# Designing an antibody Fv against GlpE

The target was the thiosulfate sulfurtransferase GlpE from Coxiella burnetii.

Target sequence: MMYKQISHLEAWELVKKRDIVIADVRDQDSYEEEHIANALHLSMAKLQEYSEKADKEKPVLVYCYHGISSQSVAQHLVEQGFKEVYSLIGGFETWKAHHPTSDANKN

Starting Fv, numbered sequentially along its heavy (H:) and light (L:) chains: VH: EVQLVQSGAEVKKPGASVKVSCKASGYTFTASTIHWVRQAPGQGLEWIGGIDLKKDKIIYRRKFQGRVTMTADTSTSTVYMELSSLRSEDTAVYYCAREGPFSVSYWGQGTLVTVSS VL: DVQVTQSPSSLSASVGDRVTITCRSSQSVSPRDDGNTLSWYLHKPGKAPQLLIYEISNRASGVPDRFSGSGSGTDFTLTISSLQPEDFATYYCMQNLNGRLTFGQGTKVEIK

Structure prediction before any mutation:
């Protein structure tokens, strides 16, 4: 099985319509500074534990800075049995220009 | 479980070529990068190149440009590294290794290539 | 090409010692650059290299807590807080820059 790459527009619709996990795989300082609204920080170490214990039927949207390293993470989740996995094209840098983040001044 | 199984040891004369195989299993073969790394006796680890099967892109270390060719056979999930114009300095253990989200973490068992006159 | 230099080239230490190995790169590592990471490996004769630390400071699965990585910019450190007999090996740092791997020269740790 393969993950799907989706645009920030498709991802926004998905987040609004579905109960999904939004997984931020960037470093902790970047996550704390600003992240996609309601995203969980799943550092690479936390991701290993998450992939072993999580409900694999629940959809996951994975994102990084620019949408490159999130593709590898998304593929790993699919290989671990996750049924519906997305990687955000353009990463957080694209998302933050268009959609809600943890920065309340931008909502 | 991710496994990388390499072909067996080879003995070659100077000027010949060698082709080492690396059969992958336990992951989606076309979604990863495979690197080749060698270690000559008494020397450190030396990267030779990598093949990114997702992007269909190959990068060779400049030192090996023109002497190395990396190919893949998706029907057998096998990557090949061919090194030509062999010299005694090419005597080494050659490793294939998979790059995943947790760096380069899965390695083949290594293939000893001996180049002797 | 990226240059990666380790120091020391070798060291001798006793069981229980704190061991520090340093790595310097000619190309800065930034966490905000997806394709630019630094890792540490352990290598014993007759074995494949073993990943210890990825992305500067994350321990790989099954790696004991006594191993830690740190650093930023061009300077990086692997620390073994209390050396054990099984830690006798050669250690390498490795920078991955957009799919190009550069290993340091290695540091041989010998137990006295």

All structures and binding effects described here came from computation rather than measurement.

## Design 1: H:A31V, H:R98H and L:Y54I

These replacements changed H:Ala31 in CDR-H1, H:Arg98 in CDR-H3 and framework residue L:Tyr54. Their contacts were unknown, because the starting Fv could not be placed reliably on GlpE. In terms of predicted binding, the trio was a step backward. No trustworthy pose emerged to explain why, and the start remained the running best.

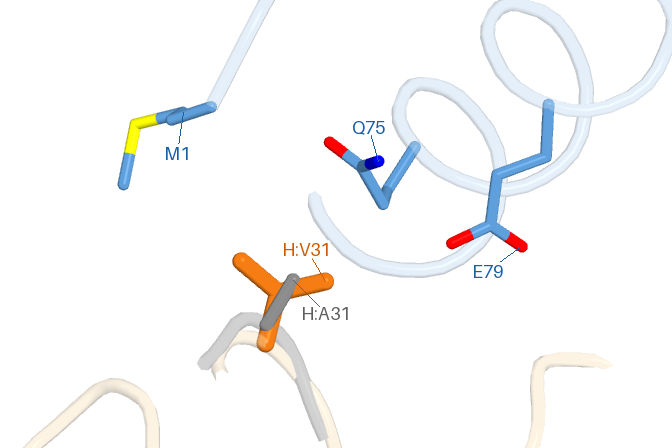
H:A31V, with the old side chain in gray, the new one in orange, and target Met1, Gln75 and Glu79 in blue. Throughout, dashed lines are the polar contacts of just the one model drawn; the description keeps to bonds found in a majority of the models.

## Design 2: L:N96I

Polar L:Asn96 in CDR-L3, its contacts also unknown, became a hydrophobic isoleucine. In our computational screen, this was predicted to leave binding about the same. The pose stayed uncertain, and the asparagine was kept.

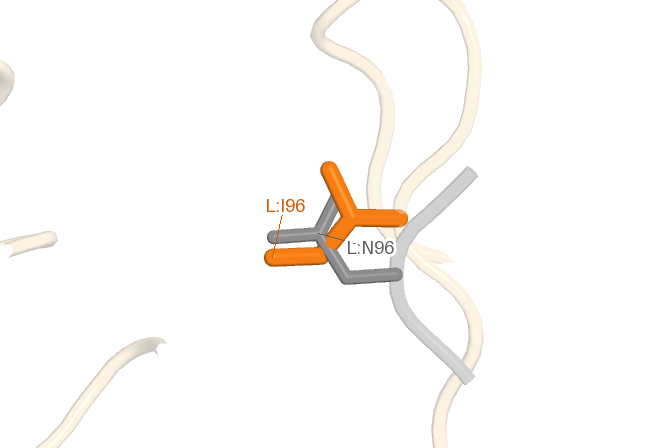
L:N96I, with no target residue close enough to draw.

## Design 3: H:K55Y

H:Lys55 in CDR-H2, likewise without known partners, became tyrosine. This rendered the binder more potent in the predictions, making it the running best. The Fv now had a credible pose, with H:Tyr55 hydrogen bonding to target Gln71. Either that bond or the removal of a flexible, positively charged side chain could have helped.

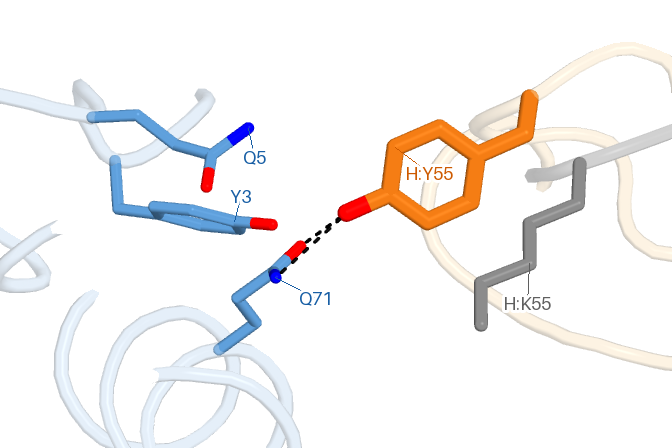
H:K55Y beside target Tyr3, Gln5 and Gln71.

## Design 4: H:S103Y, H:V104I and L:L97D

H:Ser103 and H:Val104 in CDR-H3 grew larger, while L:Leu97 in CDR-L3 became acidic. None had touched the target consistently. For predicted binding, this was a large step backward, and the set was dropped. The pose became unreliable, suggesting that residues outside the contact surface can still matter, perhaps by shaping the loops.

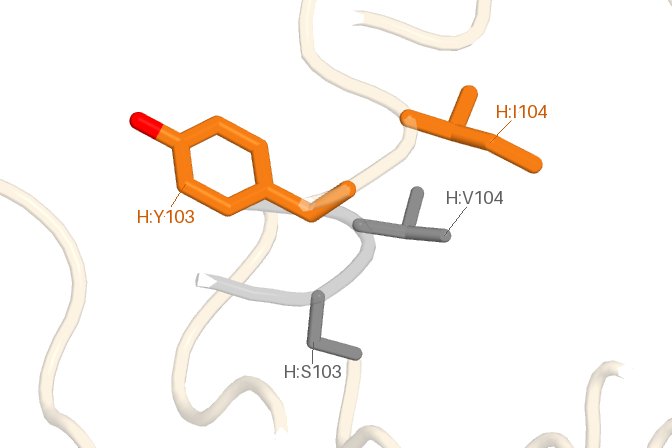
H:S103Y and H:V104I, with no target residue near enough to show.

## Design 5: H:A31G

Glycine removed the methyl group of H:Ala31, a residue that had rested against target Met2 and Gln75. Our screen predicted essentially unchanged binding, and alanine stayed. H:Gly31 only grazed target Gln75, but H:Lys54 picked up target Met2, one of several shifts that may have offset the loss.

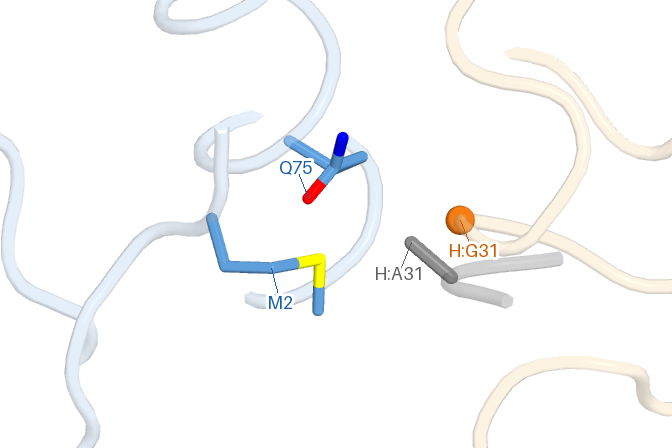
H:A31G beside target Met2 and Gln75.

## Design 6: H:T28H, H:K54Y and H:P101S

H:Thr28 in CDR-H1 had hydrogen bonded to target Gln75 and, through its backbone, Glu79. H:Lys54 had brushed target Tyr3 and Gln71, while H:Pro101 in CDR-H3 had nestled against the target's helical Ser72, Val73 and His76. Replacing all three rendered the binder less potent in the model, so none was kept. The pose was no longer dependable, and no single replacement could be blamed.

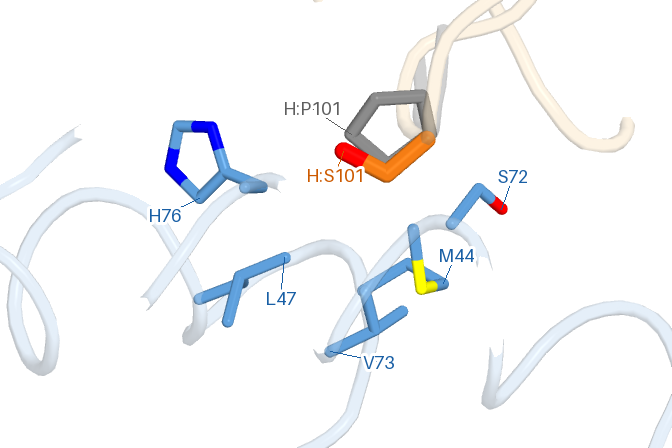
H:P101S among target Met44, Leu47, Ser72, Val73 and His76.

## Design 7: H:P101Q

Here H:Pro101 alone changed, putting glutamine where the ring had met target Ser72, Val73 and His76. In terms of computed binding, this fell far behind the running best and was discarded. No convincing pose remained. Proline probably both stiffens the loop and offers the helix a compact nonpolar surface, which a flexible, polar glutamine would not do.

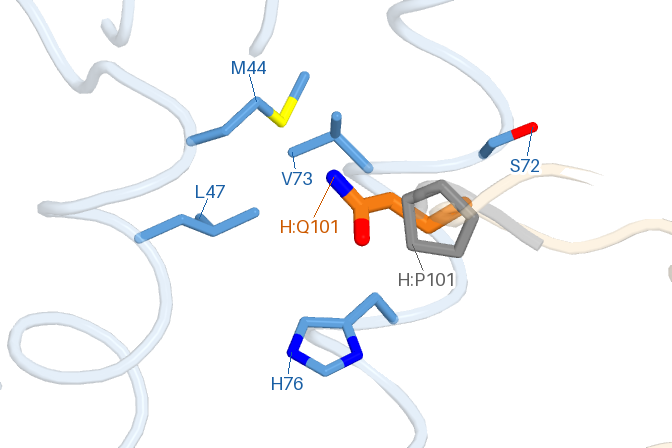
H:P101Q among target Met44, Leu47, Ser72, Val73 and His76.

## Design 8: H:T28H, H:G100L and L:R32S

Before these replacements, H:Thr28 had bonded to target Gln75 and Glu79, and H:Gly100 had skimmed target Ser72. L:Arg32 in CDR-L1 had formed a salt bridge with target Glu33 and leaned on Tyr65. The combination was predicted to weaken binding greatly and was rejected. The Fv lost its defined placement. Leucine may have crowded CDR-H3, though its effect was not isolated.

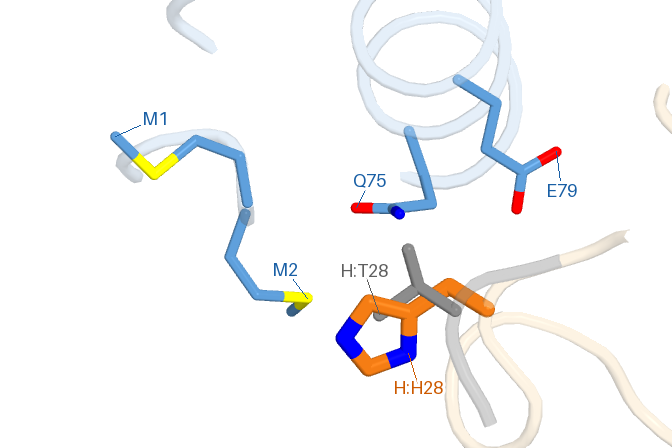
H:T28H beside target Met1, Met2, Gln75 and Glu79.

## Design 9: L:R32H

Histidine replaced L:Arg32, the partner of target Glu33 and Tyr65. This rendered the binder less potent by prediction, so arginine stayed. The pose became uncertain. A shorter, mostly neutral histidine would probably lose the salt bridge, but an awkward fit of its ring could also have been responsible.

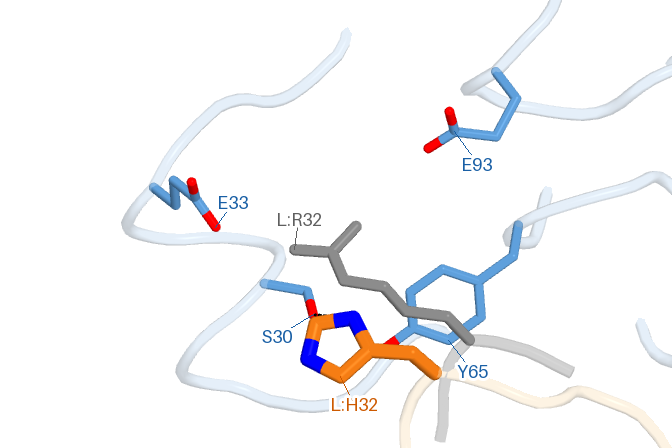
L:R32H near target Ser30, Glu33, Tyr65 and Glu93.

## Design 10: H:P101F, L:P31Y and L:E55I

H:Pro101 had sat against target Ser72, Val73 and His76. L:Pro31 had lightly touched target Asp27 and Tyr65, and L:Glu55 in CDR-L2 had grazed target Met44. In modelled binding, replacing them was a major step backward, and all were restored. No reliable pose survived, consistent with a need for proline at H:101, although the light-chain replacements may have contributed.

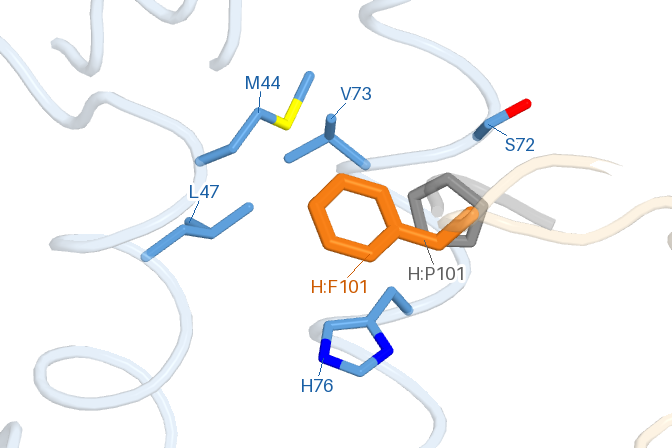
H:P101F among target Met44, Leu47, Ser72, Val73 and His76.

## Design 11: H:Y55D

Aspartate replaced H:Tyr55, which had hydrogen bonded to target Gln71. In our screen, this was predicted to strengthen binding slightly, and it became the running best. H:Asp55 made no lasting target contact, so its contacts did not explain the gain. The earlier benefit of tyrosine may therefore have come mostly from removing lysine.

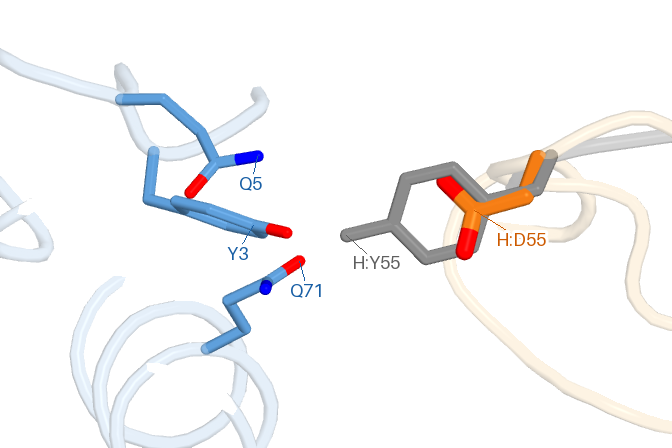
H:Y55D near target Tyr3, Gln5 and Gln71.

## Design 12: L:T37S

L:Thr37 in CDR-L1, which had no regular target partner, was trimmed to serine. This left the binder neither more nor less potent in the model and was not adopted. Serine found no partner either, so the missing methyl group apparently mattered little.

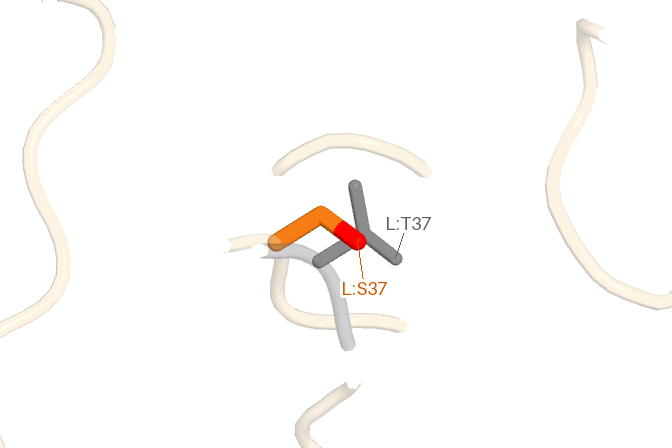
L:T37S, with no target residue within drawing range.

## Design 13: H:T28S

The same trim was applied to H:Thr28, which in the running best touched target Met2 and hydrogen bonded to Gln75, Glu79 and the backbone of Met1. In terms of predicted binding, it was a step backward, and threonine stayed. H:Ser28 retained only its backbone bond to target Glu79. Threonine's methyl group probably supplies packing and helps orient the hydroxyl for hydrogen bonding.

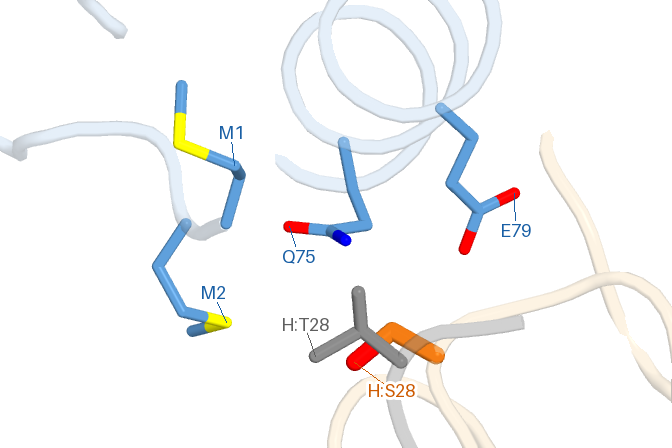
H:T28S beside target Met1, Met2, Gln75 and Glu79.

## Design 14: H:S103Y

H:Ser103, with no persistent target contact, now became tyrosine on its own. This was predicted to weaken binding sharply and was dropped. The pose was again unresolved, perhaps because a bulky ring distorted CDR-H3. This replacement alone could have accounted for the loss in design 4.

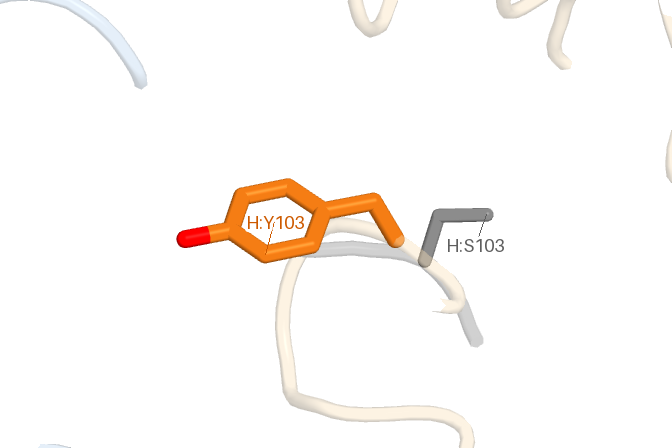
H:S103Y, with no target residue close enough to appear.

## Design 15: L:R32T

Threonine replaced L:Arg32, still paired with target Glu33 and lying against Tyr65. The binder's expected potency was about the same, and the running best stood. L:Thr32 lost the salt bridge but kept target Tyr65 and made a backbone hydrogen bond to His66. The positive charge thus seemed dispensable, making shape the likelier problem with histidine.

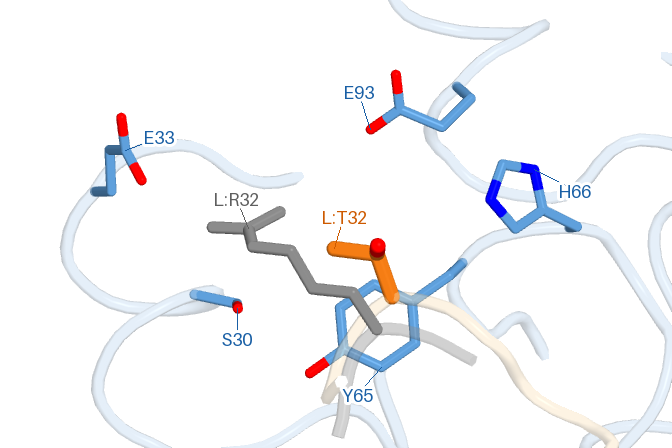
L:R32T near target Ser30, Glu33, Tyr65 and His66.

## Design 16: H:S103N

H:Ser103, still without a stable target partner, became asparagine. For computed binding this was a step backward, so serine stayed. The Fv could not be placed with confidence. Asparagine cost less than the larger tyrosine had, suggesting that room at this loop position is limited.

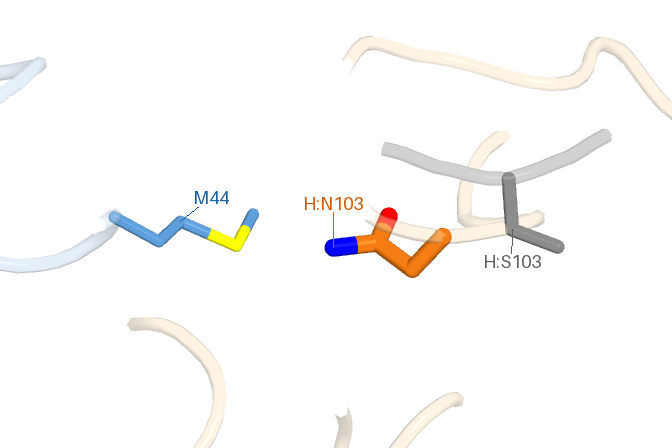
H:S103N near target Met44.

## Design 17: H:S105L, L:T37S and L:N96I

H:Ser105 in CDR-H3 became leucine, alongside two light-chain replacements seen earlier. None of the old residues had engaged the target steadily. Our screen predicted little change in binding, and the set was left behind. H:Leu105 made a hydrophobic contact with target Met44, but losses elsewhere, including the bond from H:Thr28 to target Met1, may have cancelled any benefit.

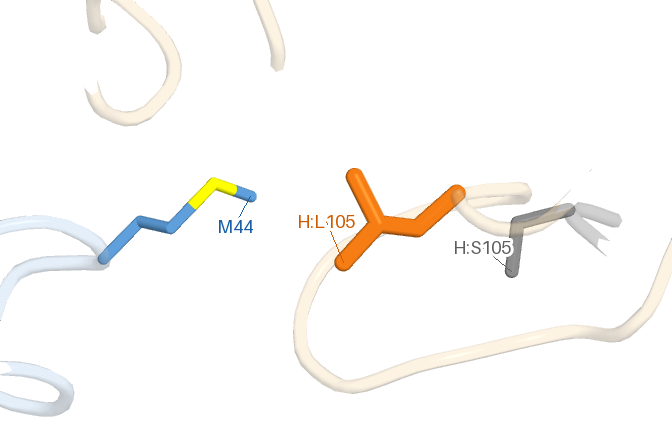
H:S105L beside target Met44.

## Design 18: H:D55Y, H:E99Q and H:V104I

H:Asp55 returned to tyrosine, H:Glu99 in CDR-H3 became neutral glutamine, and H:Val104 became isoleucine. None had held a consistent target contact. Together, the replacements rendered the binder more potent in the predictions, giving a new running best.

H:Tyr55 now hydrogen bonded to target Gln5, H:Gln99 lay against target Ser72, and H:Ile104 had no steady partner. Nearby, H:Gly100 gained a backbone hydrogen bond to target Ser72. H:Pro101 traded target Ser72 for Leu47, while H:Phe102 left target Leu47 and His76 and reached Val25. Removing the charge at H:99 may have let the loop settle more favorably, but no design tested that alone.

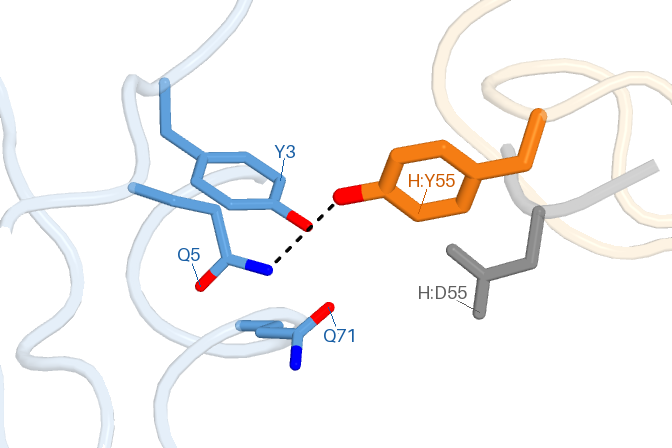
H:D55Y beside target Tyr3, Gln5 and Gln71.

## Design 19: H:F102N, L:D34N and L:E55T

H:Phe102 had fitted among target Val25, Ser43, Met44 and Val73, its backbone bonding to Ser72. L:Asp34 in CDR-L1 had lain along the target's Cys64 to Ser69 stretch, hydrogen bonding to the backbones of His66, Ile68 and Ser69. L:Glu55 had only brushed target Tyr65 and Ser69.

The three replacements were predicted to weaken binding severely and were discarded. No credible pose remained. Losing the aromatic ring, or a carboxylate well suited to accepting backbone hydrogen bonds, could explain this, but their effects were not separated.

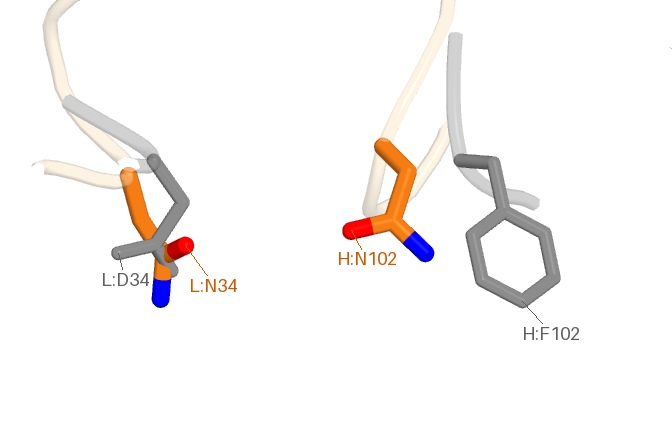
L:D34N and H:F102N, with the old binder laid onto the new pose and no target residue close enough to draw.

## What GlpE wants from a binder

The overall best was design 18, which differed from the start by H:K55Y, H:E99Q and H:V104I. Its predicted binding was far better than the start's, and its interface was modelled with moderate confidence.

Final Fv: VH: EVQLVQSGAEVKKPGASVKVSCKASGYTFTASTIHWVRQAPGQGLEWIGGIDLKYDKIIYRRKFQGRVTMTADTSTSTVYMELSSLRSEDTAVYYCARQGPFSISYWGQGTLVTVSS VL: DVQVTQSPSSLSASVGDRVTITCRSSQSVSPRDDGNTLSWYLHKPGKAPQLLIYEISNRASGVPDRFSGSGSGTDFTLTISSLQPEDFATYYCMQNLNGRLTFGQGTKVEIK

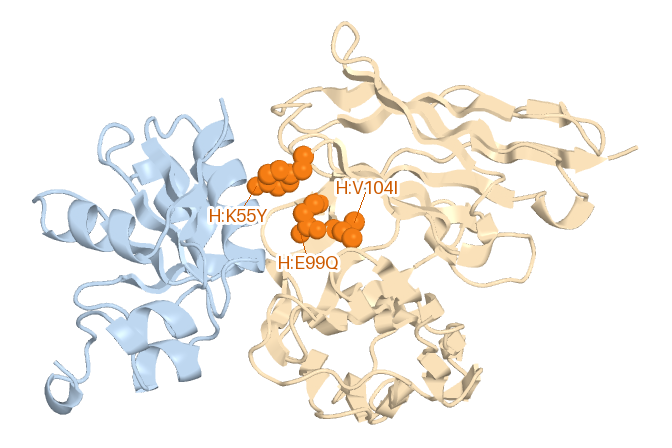
The final complex, with the target in pale blue, the binder in pale orange and side chains that differ from the start as orange spheres.

The predictions favor a nonpolar CDR-H3 tip, with H:Pro101 and H:Phe102 covering the target patch around Met44, Leu47 and Val73. On one flank, H:Thr28 bonded to the target's N terminus and H:Arg98 formed a salt bridge with target Glu79. On the other, L:Asp34 engaged the target backbone around His66, while either arginine or threonine at L:32 served against target Tyr65. Single replacements supported the proline and H:Thr28, whereas the case for H:Phe102, H:Arg98 and L:Asp34 rested on contacts and combined replacements.

Around that core, the predictions favor tyrosine or aspartate over lysine at H:55, a small serine at H:103 and, more tentatively, neutral glutamine at H:99. They argue against replacing H:Pro101, trimming H:Thr28, putting histidine at L:32, or enlarging H:Ser103, even though that serine made no lasting contact with GlpE.